# Fitting a minibinder to a TetR family regulator

The binder covers a largely helical surface on the C-terminal domain of a TetR family transcriptional regulator from Mycetocola saprophilus. Leucine, isoleucine and phenylalanine side chains form a hydrophobic patch there, bordered by charged and polar groups. The 72-residue binder meets it with beta strands and their loops.

Target sequence: MQRCPLPHCLQNLFTLTAEVQTDSLRDTGAITGCLFGNLALEMRGQDEVIRDRLQVIFEEQLDLIEAALTQAVQTGDLAPSLVPARDTARALVAQLEGLVLFAKVFNDPAQLDRLWITSLNILGTTGAAPVTPATPEVGTPAS

Starting binder: GRVRFRVSTDPADVEAYSPERYQREEPNAKLLRNTPAEALYYAITPADTLRVVQITRRGGRARVERADIPLN

Predicted complex (target, then binder):
């Protein structure tokens, strides 16, 4: 734990994502959702220029997450079966966007509390439990 | 190019990016959603940039999110 292992770096990314939505709730009383996710859903595929730019944006995000996962396998923090890691990166981004959508639909940032646990399930079902310990947040009862 | 993302709760920014005002200055803007509570639109600006704007209004408060995406 003397550095930021990939699970902690992913947890930090998810915390920052939750902060953007919590800030929206504080600022206006409403969770607005992911700007690019909202754009994608509302466009209905009608504009190729916009679709192409959204693809580049999401591909860059997938590239970054895939590289981080690959590095974590190389350092022994994650199971080797996670490489090639592109599908795992897609699953992580998809569940992030889905939980942001739920937070918006329910106007409830607690939906985002599941980001880490769901990510652990994705990482565990494709290989093994993370080798670098992250302190699980599963000890506090929630109503 | 880099995507630039900005957020503001300043009423002047919210007014400047309201769909009604923005569309007068950028007639090619495409409104995807425009309700009293939410606006979402995009436009290709003269600087060859895709601008995406999301506004949320509730309880007398408002927030504008803007992303500028270079097309080149």
């Amino acid at each position: 734990m003397q550095r930021c292992p990939l699970p902690h770096c992913l947890q930090n990314l998810f915390t920052l994502t939750a902060e953007v939505q919590t800030d929206s709730l504080r600022d206006t009383g409403a969770i607005t959702g992911c700007l690019f996710g909202n754009l994608a859903l509302e466009m209905r595929g009608q504009d190729e220029v916009i679709r192409d730019r959204l693809q580049v944006i999401f591909e860059e995000q997938l590239d970054l997450i895939e590289a981080a996962l690959t590095q974590a396998v190389q350092t022994g923090d994650l199971a080797p079966s996670l490489v090639p890691a592109r599908d795992t990166a897609r699953a992580l981004v998809a569940q992030l966007e889905g939980l942001v959508l739920f937070a918006k639909v329910f106007n409830d940032p607690a939906q985002l509390d599941r980001l880490w646990i769901t990510s652990l399930n994705i990482l565990g079902t494709t290989g093994a439990a993370p080798v670098t310990p992250a302190t699980p947040e599963v000890g506090t009862p929630a109503s | 190019g880099r995507v630039r993302f900005r957020v503001s709760t300043d009423p002047a920014d919210v007014e400047a990016y309201s769909p009604e005002r923005y569309q007068r200055e950028e007639p090619n803007a495409k409104l995807l959603r425009n309700t009293p509570a939410e606006a979402l639109y995009y436009a290709i600006t003269p600087a060859d940039t895709l601008r995406v704007v999301q506004i949320t209004r509730r309880g007398g408060r408002a927030r504008v999110e803007r992303a500028d995406i270079p097309l080149n």

Every structure and outcome here is computed, and none has been measured. Each candidate makes replacements in the best binder so far, called the reference, and is compared with it.

## Threonine 9 to asparagine, valine 52 to tryptophan, arginine 58 to isoleucine, arginine 61 to lysine

The binder's Val52, on strand 4, rests against target Leu35 and Leu39, while Thr9, Arg58 and Arg61 meet the target's Arg26 to Ala30 stretch. Predicted affinity falls sharply, and no reliable complex emerges. Tryptophan may be too bulky, but the replacements cannot be judged separately.

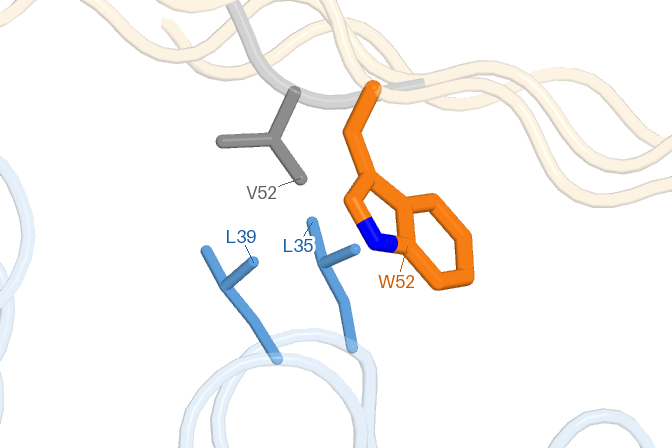
Valine 52 to tryptophan near Leu35 and Leu39, with the old side chain gray, the new one orange and target residues blue. Throughout, dashed lines are the polar contacts of just the one model drawn; the discussion ignores those that don't recur across predictions.

## Leucine 32 to alanine, valine 53 to aspartate, alanine 62 to glycine, glutamate 65 to arginine

Binder Leu32 touches target Glu42 and Met43, and Glu65 hydrogen-bonds to target Thr32; the other two only graze the surface. Predicted affinity holds steady, so the reference stays. Ala32 keeps only the Glu42 contact, and Arg65 reaches target Val20. The lost contacts may be dispensable or offset by new ones.

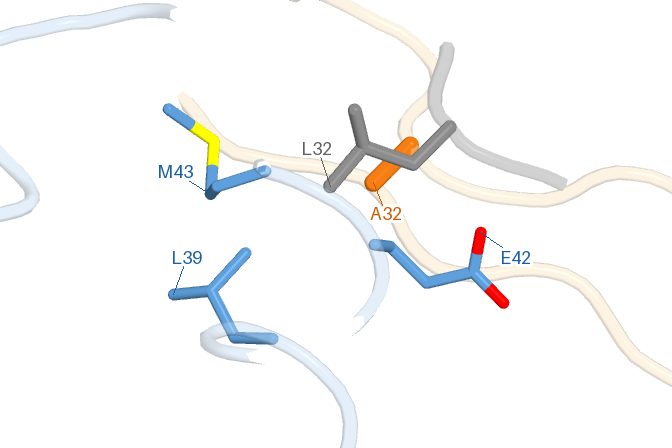
Leucine 32 to alanine beside target Leu39, Glu42 and Met43.

## Valine 52 to isoleucine

This candidate changes only the valine facing target Leu35 and Leu39. The predicted effect is neutral, and valine stays. Isoleucine also reaches target Phe36, so there appears to be room for another carbon, without a clear reward.

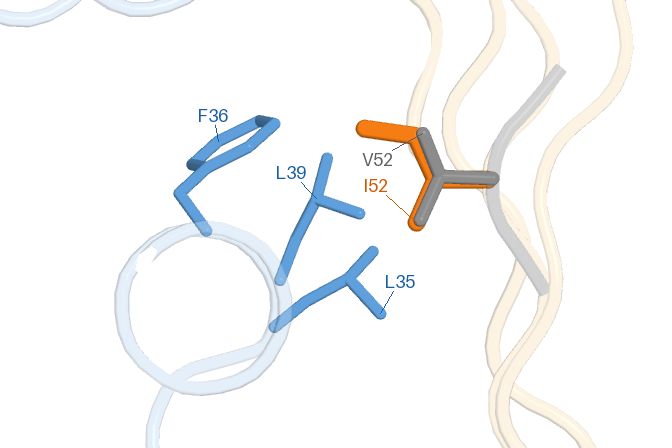
Valine 52 to isoleucine among target Leu35, Phe36 and Leu39.

## Alanine 62 to phenylalanine

Ala62, on the binder's strand 5, just brushes target Thr28. Predicted affinity is essentially unchanged, and the replacement is dropped. The ring only skims target Asp27 and Thr28, probably because it points away from the interface.

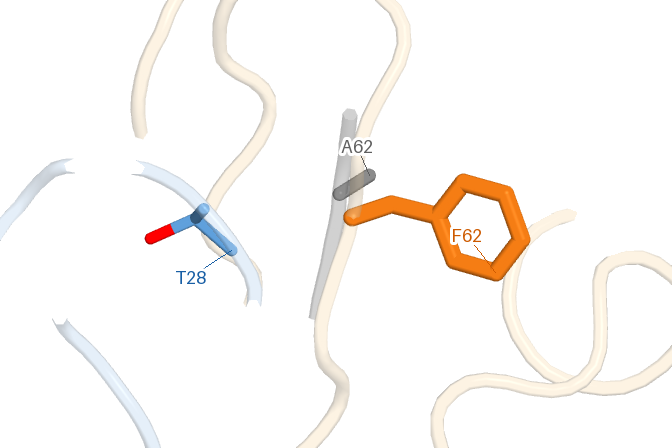
Alanine 62 to phenylalanine near target Thr28.

## Leucine 71 to tyrosine

In the binder's tail, Leu71 leans on target Arg53. The predicted effect is negligible, leaving the reference in place. Tyrosine makes the same contact, and new salt bridges elsewhere bring no evident gain.

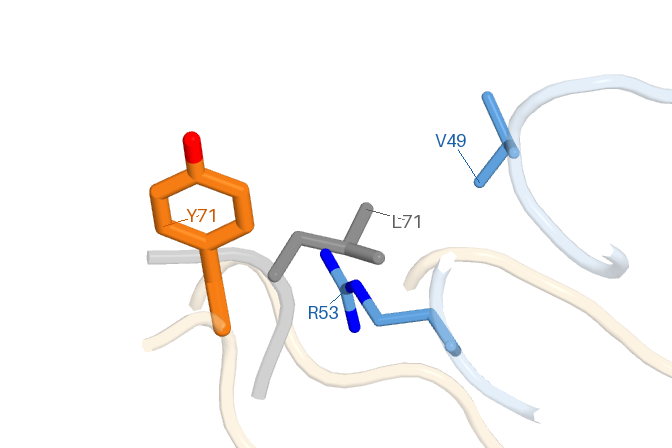
Leucine 71 to tyrosine beside target Val49 and Arg53.

## Threonine 9 to lysine, leucine 40 to serine, valine 52 to phenylalanine, glutamine 54 to methionine

Binder Thr9 touches target Asp27, Leu40 meets target Asn38 and Glu42, Val52 sits on the hydrophobic patch, and Gln54 hydrogen-bonds to Asn38. The predicted effect is strongly negative, with no dependable binding arrangement. Lost packing, crowding or the missing hydrogen bond could each contribute.

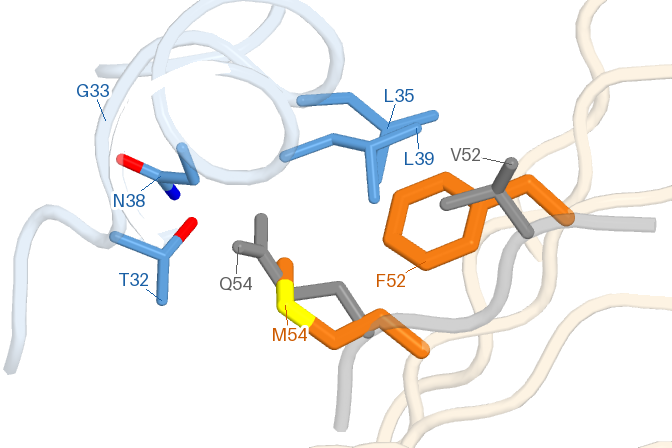
Glutamine 54 to methionine and valine 52 to phenylalanine near target Leu35, Asn38 and Leu39.

## Leucine 40 to phenylalanine

Leu40, on binder strand 3, lies against target Asn38 and Glu42. Predicted affinity rises, and this candidate becomes the reference. Phenylalanine keeps both contacts and adds target Leu39, suggesting that its flat ring covers more of the hydrophobic patch.

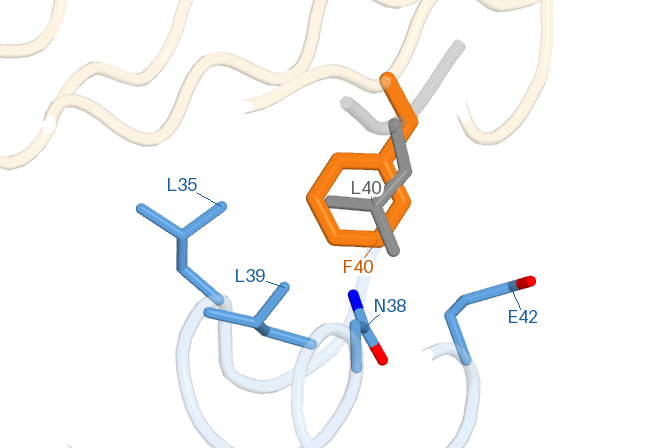
Leucine 40 to phenylalanine against target Leu35, Asn38, Leu39 and Glu42.

## Glutamate 65 to glycine

Glu65, on binder strand 5, hydrogen-bonds to target Thr32. Predicted affinity falls steeply, and the complex cannot be placed with confidence. Since the earlier candidate with arginine here also lacks that bond, the likelier cause is losing the whole side chain, which could leave a gap or loosen the strand.

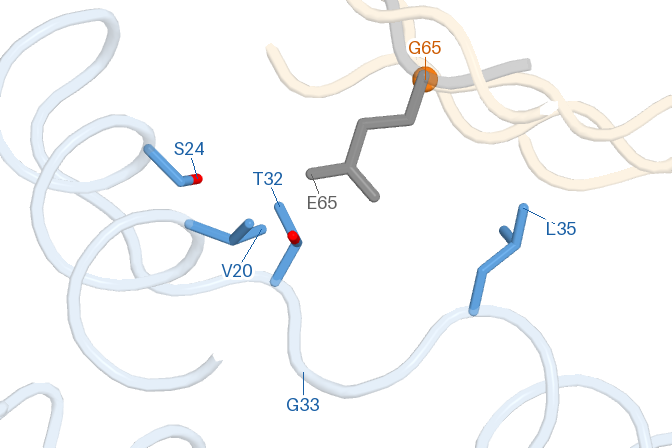
Glutamate 65 to glycine near target Val20, Ser24, Thr32 and Leu35.

## Phenylalanine 40 to tryptophan, leucine 50 to aspartate, glutamine 54 to arginine, arginine 63 to tyrosine

Binder Phe40 and Gln54 share target Asn38, Leu50 touches target Ile50, and Arg63 forms a salt bridge with target Asp27. The predicted effect is severely negative, leaving no trustworthy complex. Placing a charge against isoleucine is one plausible cost, alongside added bulk and the lost salt bridge.

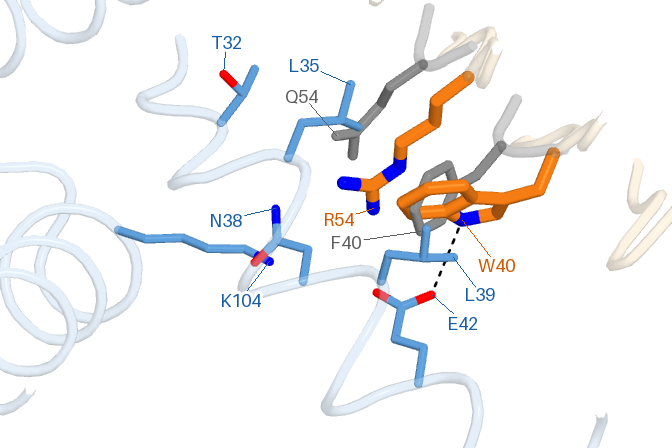
Phenylalanine 40 to tryptophan and glutamine 54 to arginine near target Leu35, Asn38, Leu39 and Glu42.

## Arginine 33 to methionine, tyrosine 42 to histidine, arginine 58 to glutamine, arginine 63 to leucine

Binder Arg33 and Arg63 pair with target Glu42 and Asp27, respectively. Tyr42 contacts target Met43, Asp47 and Ile50, while Arg58 touches target Thr28 and Ala30. Predicted affinity falls a long way, with no convincing fit. Removing positive charge opposite an acidic border may be responsible, though no replacement is isolated.

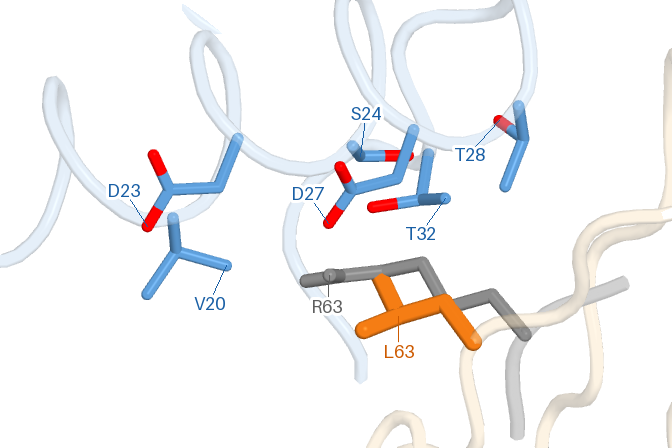
Arginine 63 to leucine near target Asp23, Ser24, Asp27 and Thr28.

## Arginine 33 to lysine, phenylalanine 40 to tyrosine, tyrosine 42 to leucine, leucine 50 to methionine

Binder Arg33 and Phe40 both meet target Glu42, and Tyr42 and Leu50 share target Ile50. The predicted effect is negative, so the reference stands. Lys33 preserves the salt bridge, and Tyr40 hydrogen-bonds to the target backbone at Leu35 and Leu39. However, Leu42 loses target Met43 and Asp47, and Met50 shifts from Ile50 to target Arg53. Those losses may outweigh the new bonds.

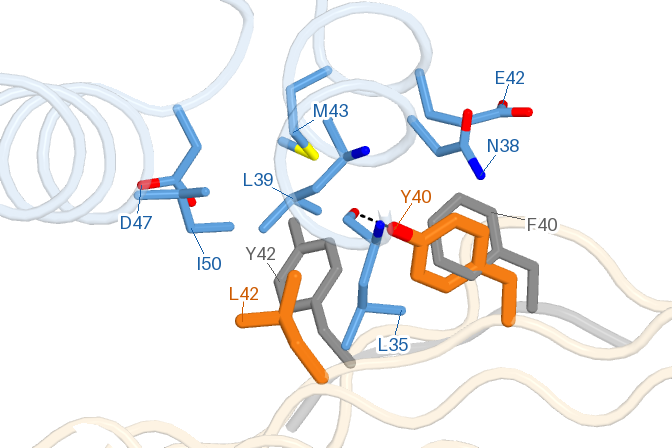
Phenylalanine 40 to tyrosine and tyrosine 42 to leucine near target Leu39, Met43, Asp47 and Ile50.

## Proline 70 to glutamate

The backbone of binder Pro70 hydrogen-bonds to target Arg53. Predicted affinity hardly moves, and proline stays. Glutamate finds no lasting partner despite the nearby positive charge, suggesting that this tail position contributes little.

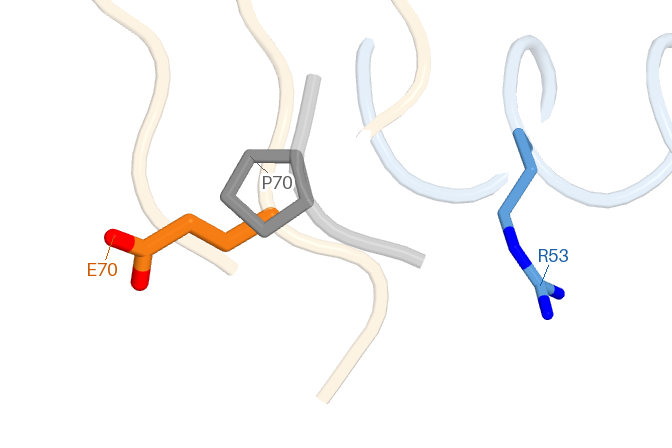
Proline 70 to glutamate near target Arg53.

## Phenylalanine 5 to tyrosine

Phe5, on binder strand 1, touches target Val20 and Leu35. The predicted effect is positive, making this the new reference. Tyrosine retains Leu35 but shows no new hydrogen bond to the target, while binder Glu65 trades its bond to target Thr32 for contact with Leu35. These contacts do not readily explain the gain.

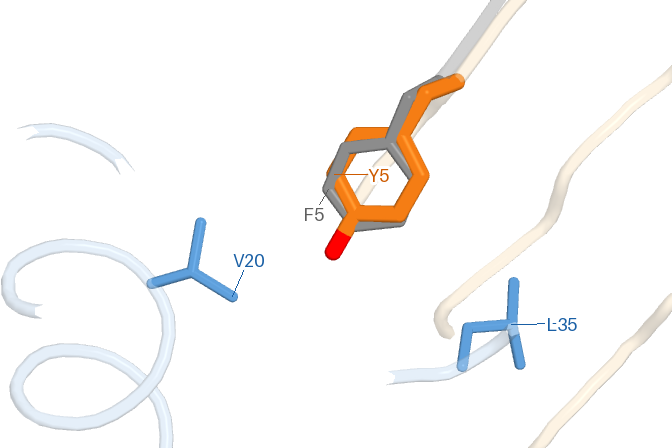
Phenylalanine 5 to tyrosine beside target Val20 and Leu35.

## Valine 3 to threonine

Val3, also on strand 1, rests on target Ile57. Predicted affinity falls, and valine stays. Threonine makes no persistent contact here, perhaps because exchanging a methyl for a hydroxyl weakens hydrophobic packing without supplying a polar partner in this arrangement.

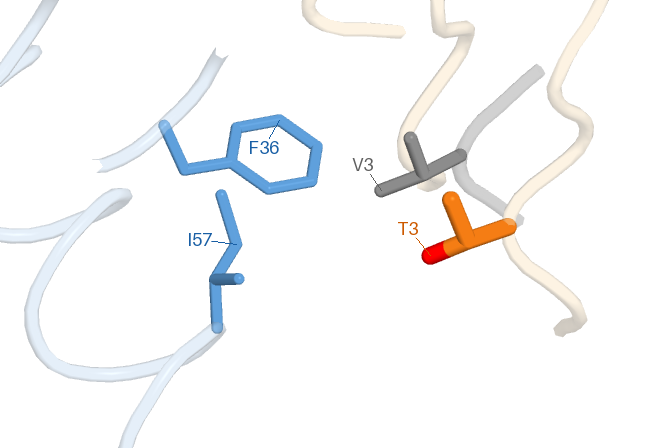
Valine 3 to threonine near target Phe36 and Ile57.

## Arginine 61 to lysine

Binder Arg61 hydrogen-bonds to the backbone of target Arg26 and touches Asp27 and Thr28. The predicted effect is neutral, and arginine remains. Lysine keeps only the Asp27 contact, so the backbone bond seems expendable.

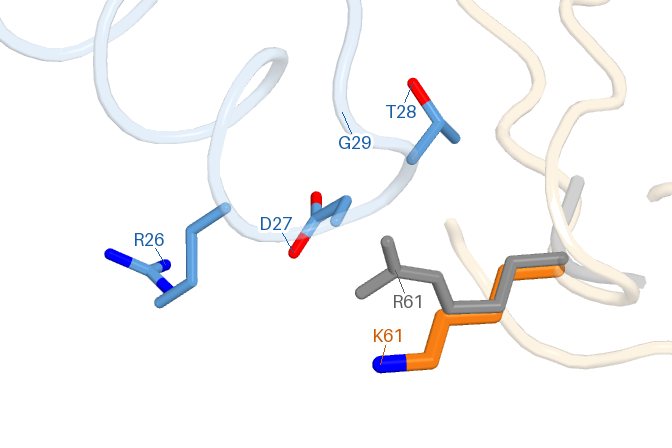
Arginine 61 to lysine beside target Arg26, Asp27 and Thr28.

## Valine 52 to isoleucine, alanine 67 to glycine, proline 70 to asparagine, leucine 71 to alanine

Binder Val52 meets target Leu35 and Leu39, Ala67 touches target Phe36, and Pro70 and Leu71 contact target Arg53. Predicted affinity rises, and all four replacements enter the reference. Ile52 adds Phe36, while the other three now only brush the target. Glycine might make room for isoleucine, which is neutral alone in the starting binder, but no single replacement can take the credit.

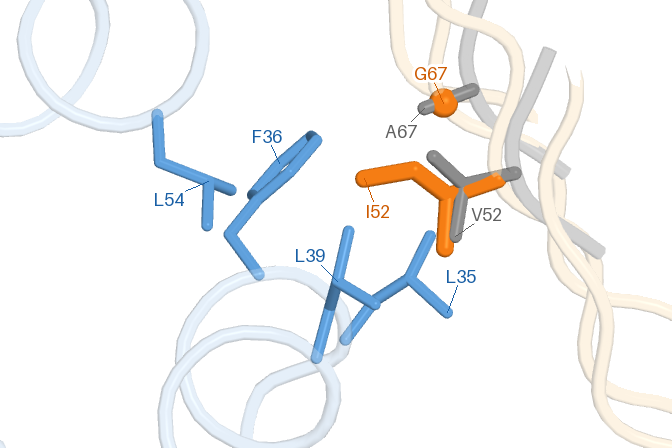
Valine 52 to isoleucine and alanine 67 to glycine near target Leu35, Phe36 and Leu39.

## Arginine 58 to serine

Arg58, on binder strand 4, touches target Thr28 and hydrogen-bonds to the Gly29 backbone. Predicted affinity stays level, and the reference is kept. Serine bonds to the Thr28 backbone instead, so a small polar group appears sufficient.

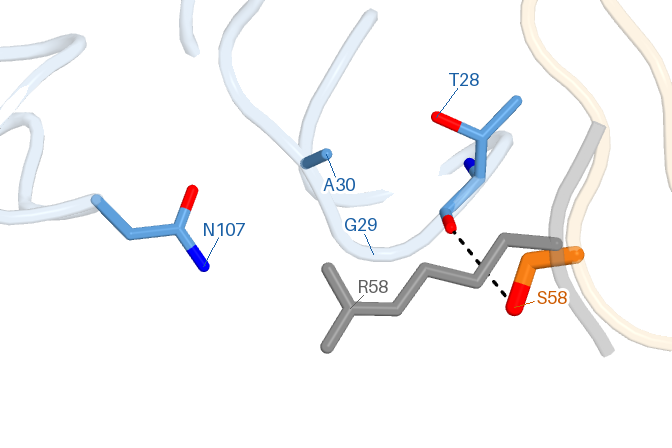
Arginine 58 to serine near target Thr28, Gly29 and Ala30.

## Valine 3 to threonine

In the current reference, binder Val3 touches both Phe36 and Ile57 of the target. The predicted effect is negligible, and valine is retained. This time threonine keeps Ile57 and hydrogen-bonds to target Glu60. That partner may compensate for the polar hydroxyl, illustrating how a replacement can depend on its surroundings.

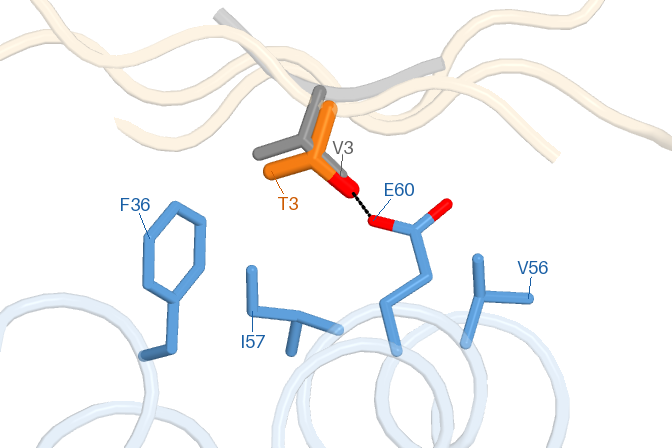
Valine 3 to threonine among target Phe36, Ile57 and Glu60.

## The final binder

The best design carries Tyr5, Phe40, Ile52, Gly67, Asn70 and Ala71. Its predicted affinity is far above that of the start, and its modelled interface is confident.

Final binder: GRVRYRVSTDPADVEAYSPERYQREEPNAKLLRNTPAEAFYYAITPADTLRIVQITRRGGRARVERGDINAN

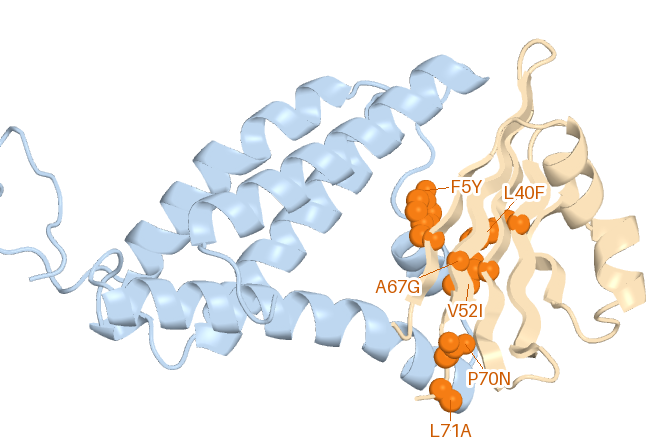
The final complex, with the target pale blue, the binder pale orange and side chains that differ from the start as orange spheres.

## What this target wants

The predictions favor close hydrophobic coverage of target Leu35, Phe36 and Leu39, using tyrosine at binder position 5, phenylalanine at 40 and isoleucine or valine at 52. Binder Tyr42 and Leu50 extend that coverage to target Ile50, and Val3 and Ile69 to target Ile57. Valine is the safer choice at position 3.

Around this patch, the favored designs keep positive side chains at binder positions 33 and 63, opposite target Glu42 and Asp27, and Gln54 bonded to target Asn38, although these are only ever changed in groups. Binder positions 58, 61, 62, 70 and 71 appear more forgiving.

The predictions argue against glycine at binder position 65. More tentatively, because the evidence comes from combined replacements, they disfavor aromatic bulk at 52, aspartate at 50 and removal of the arginines facing the target's acidic border.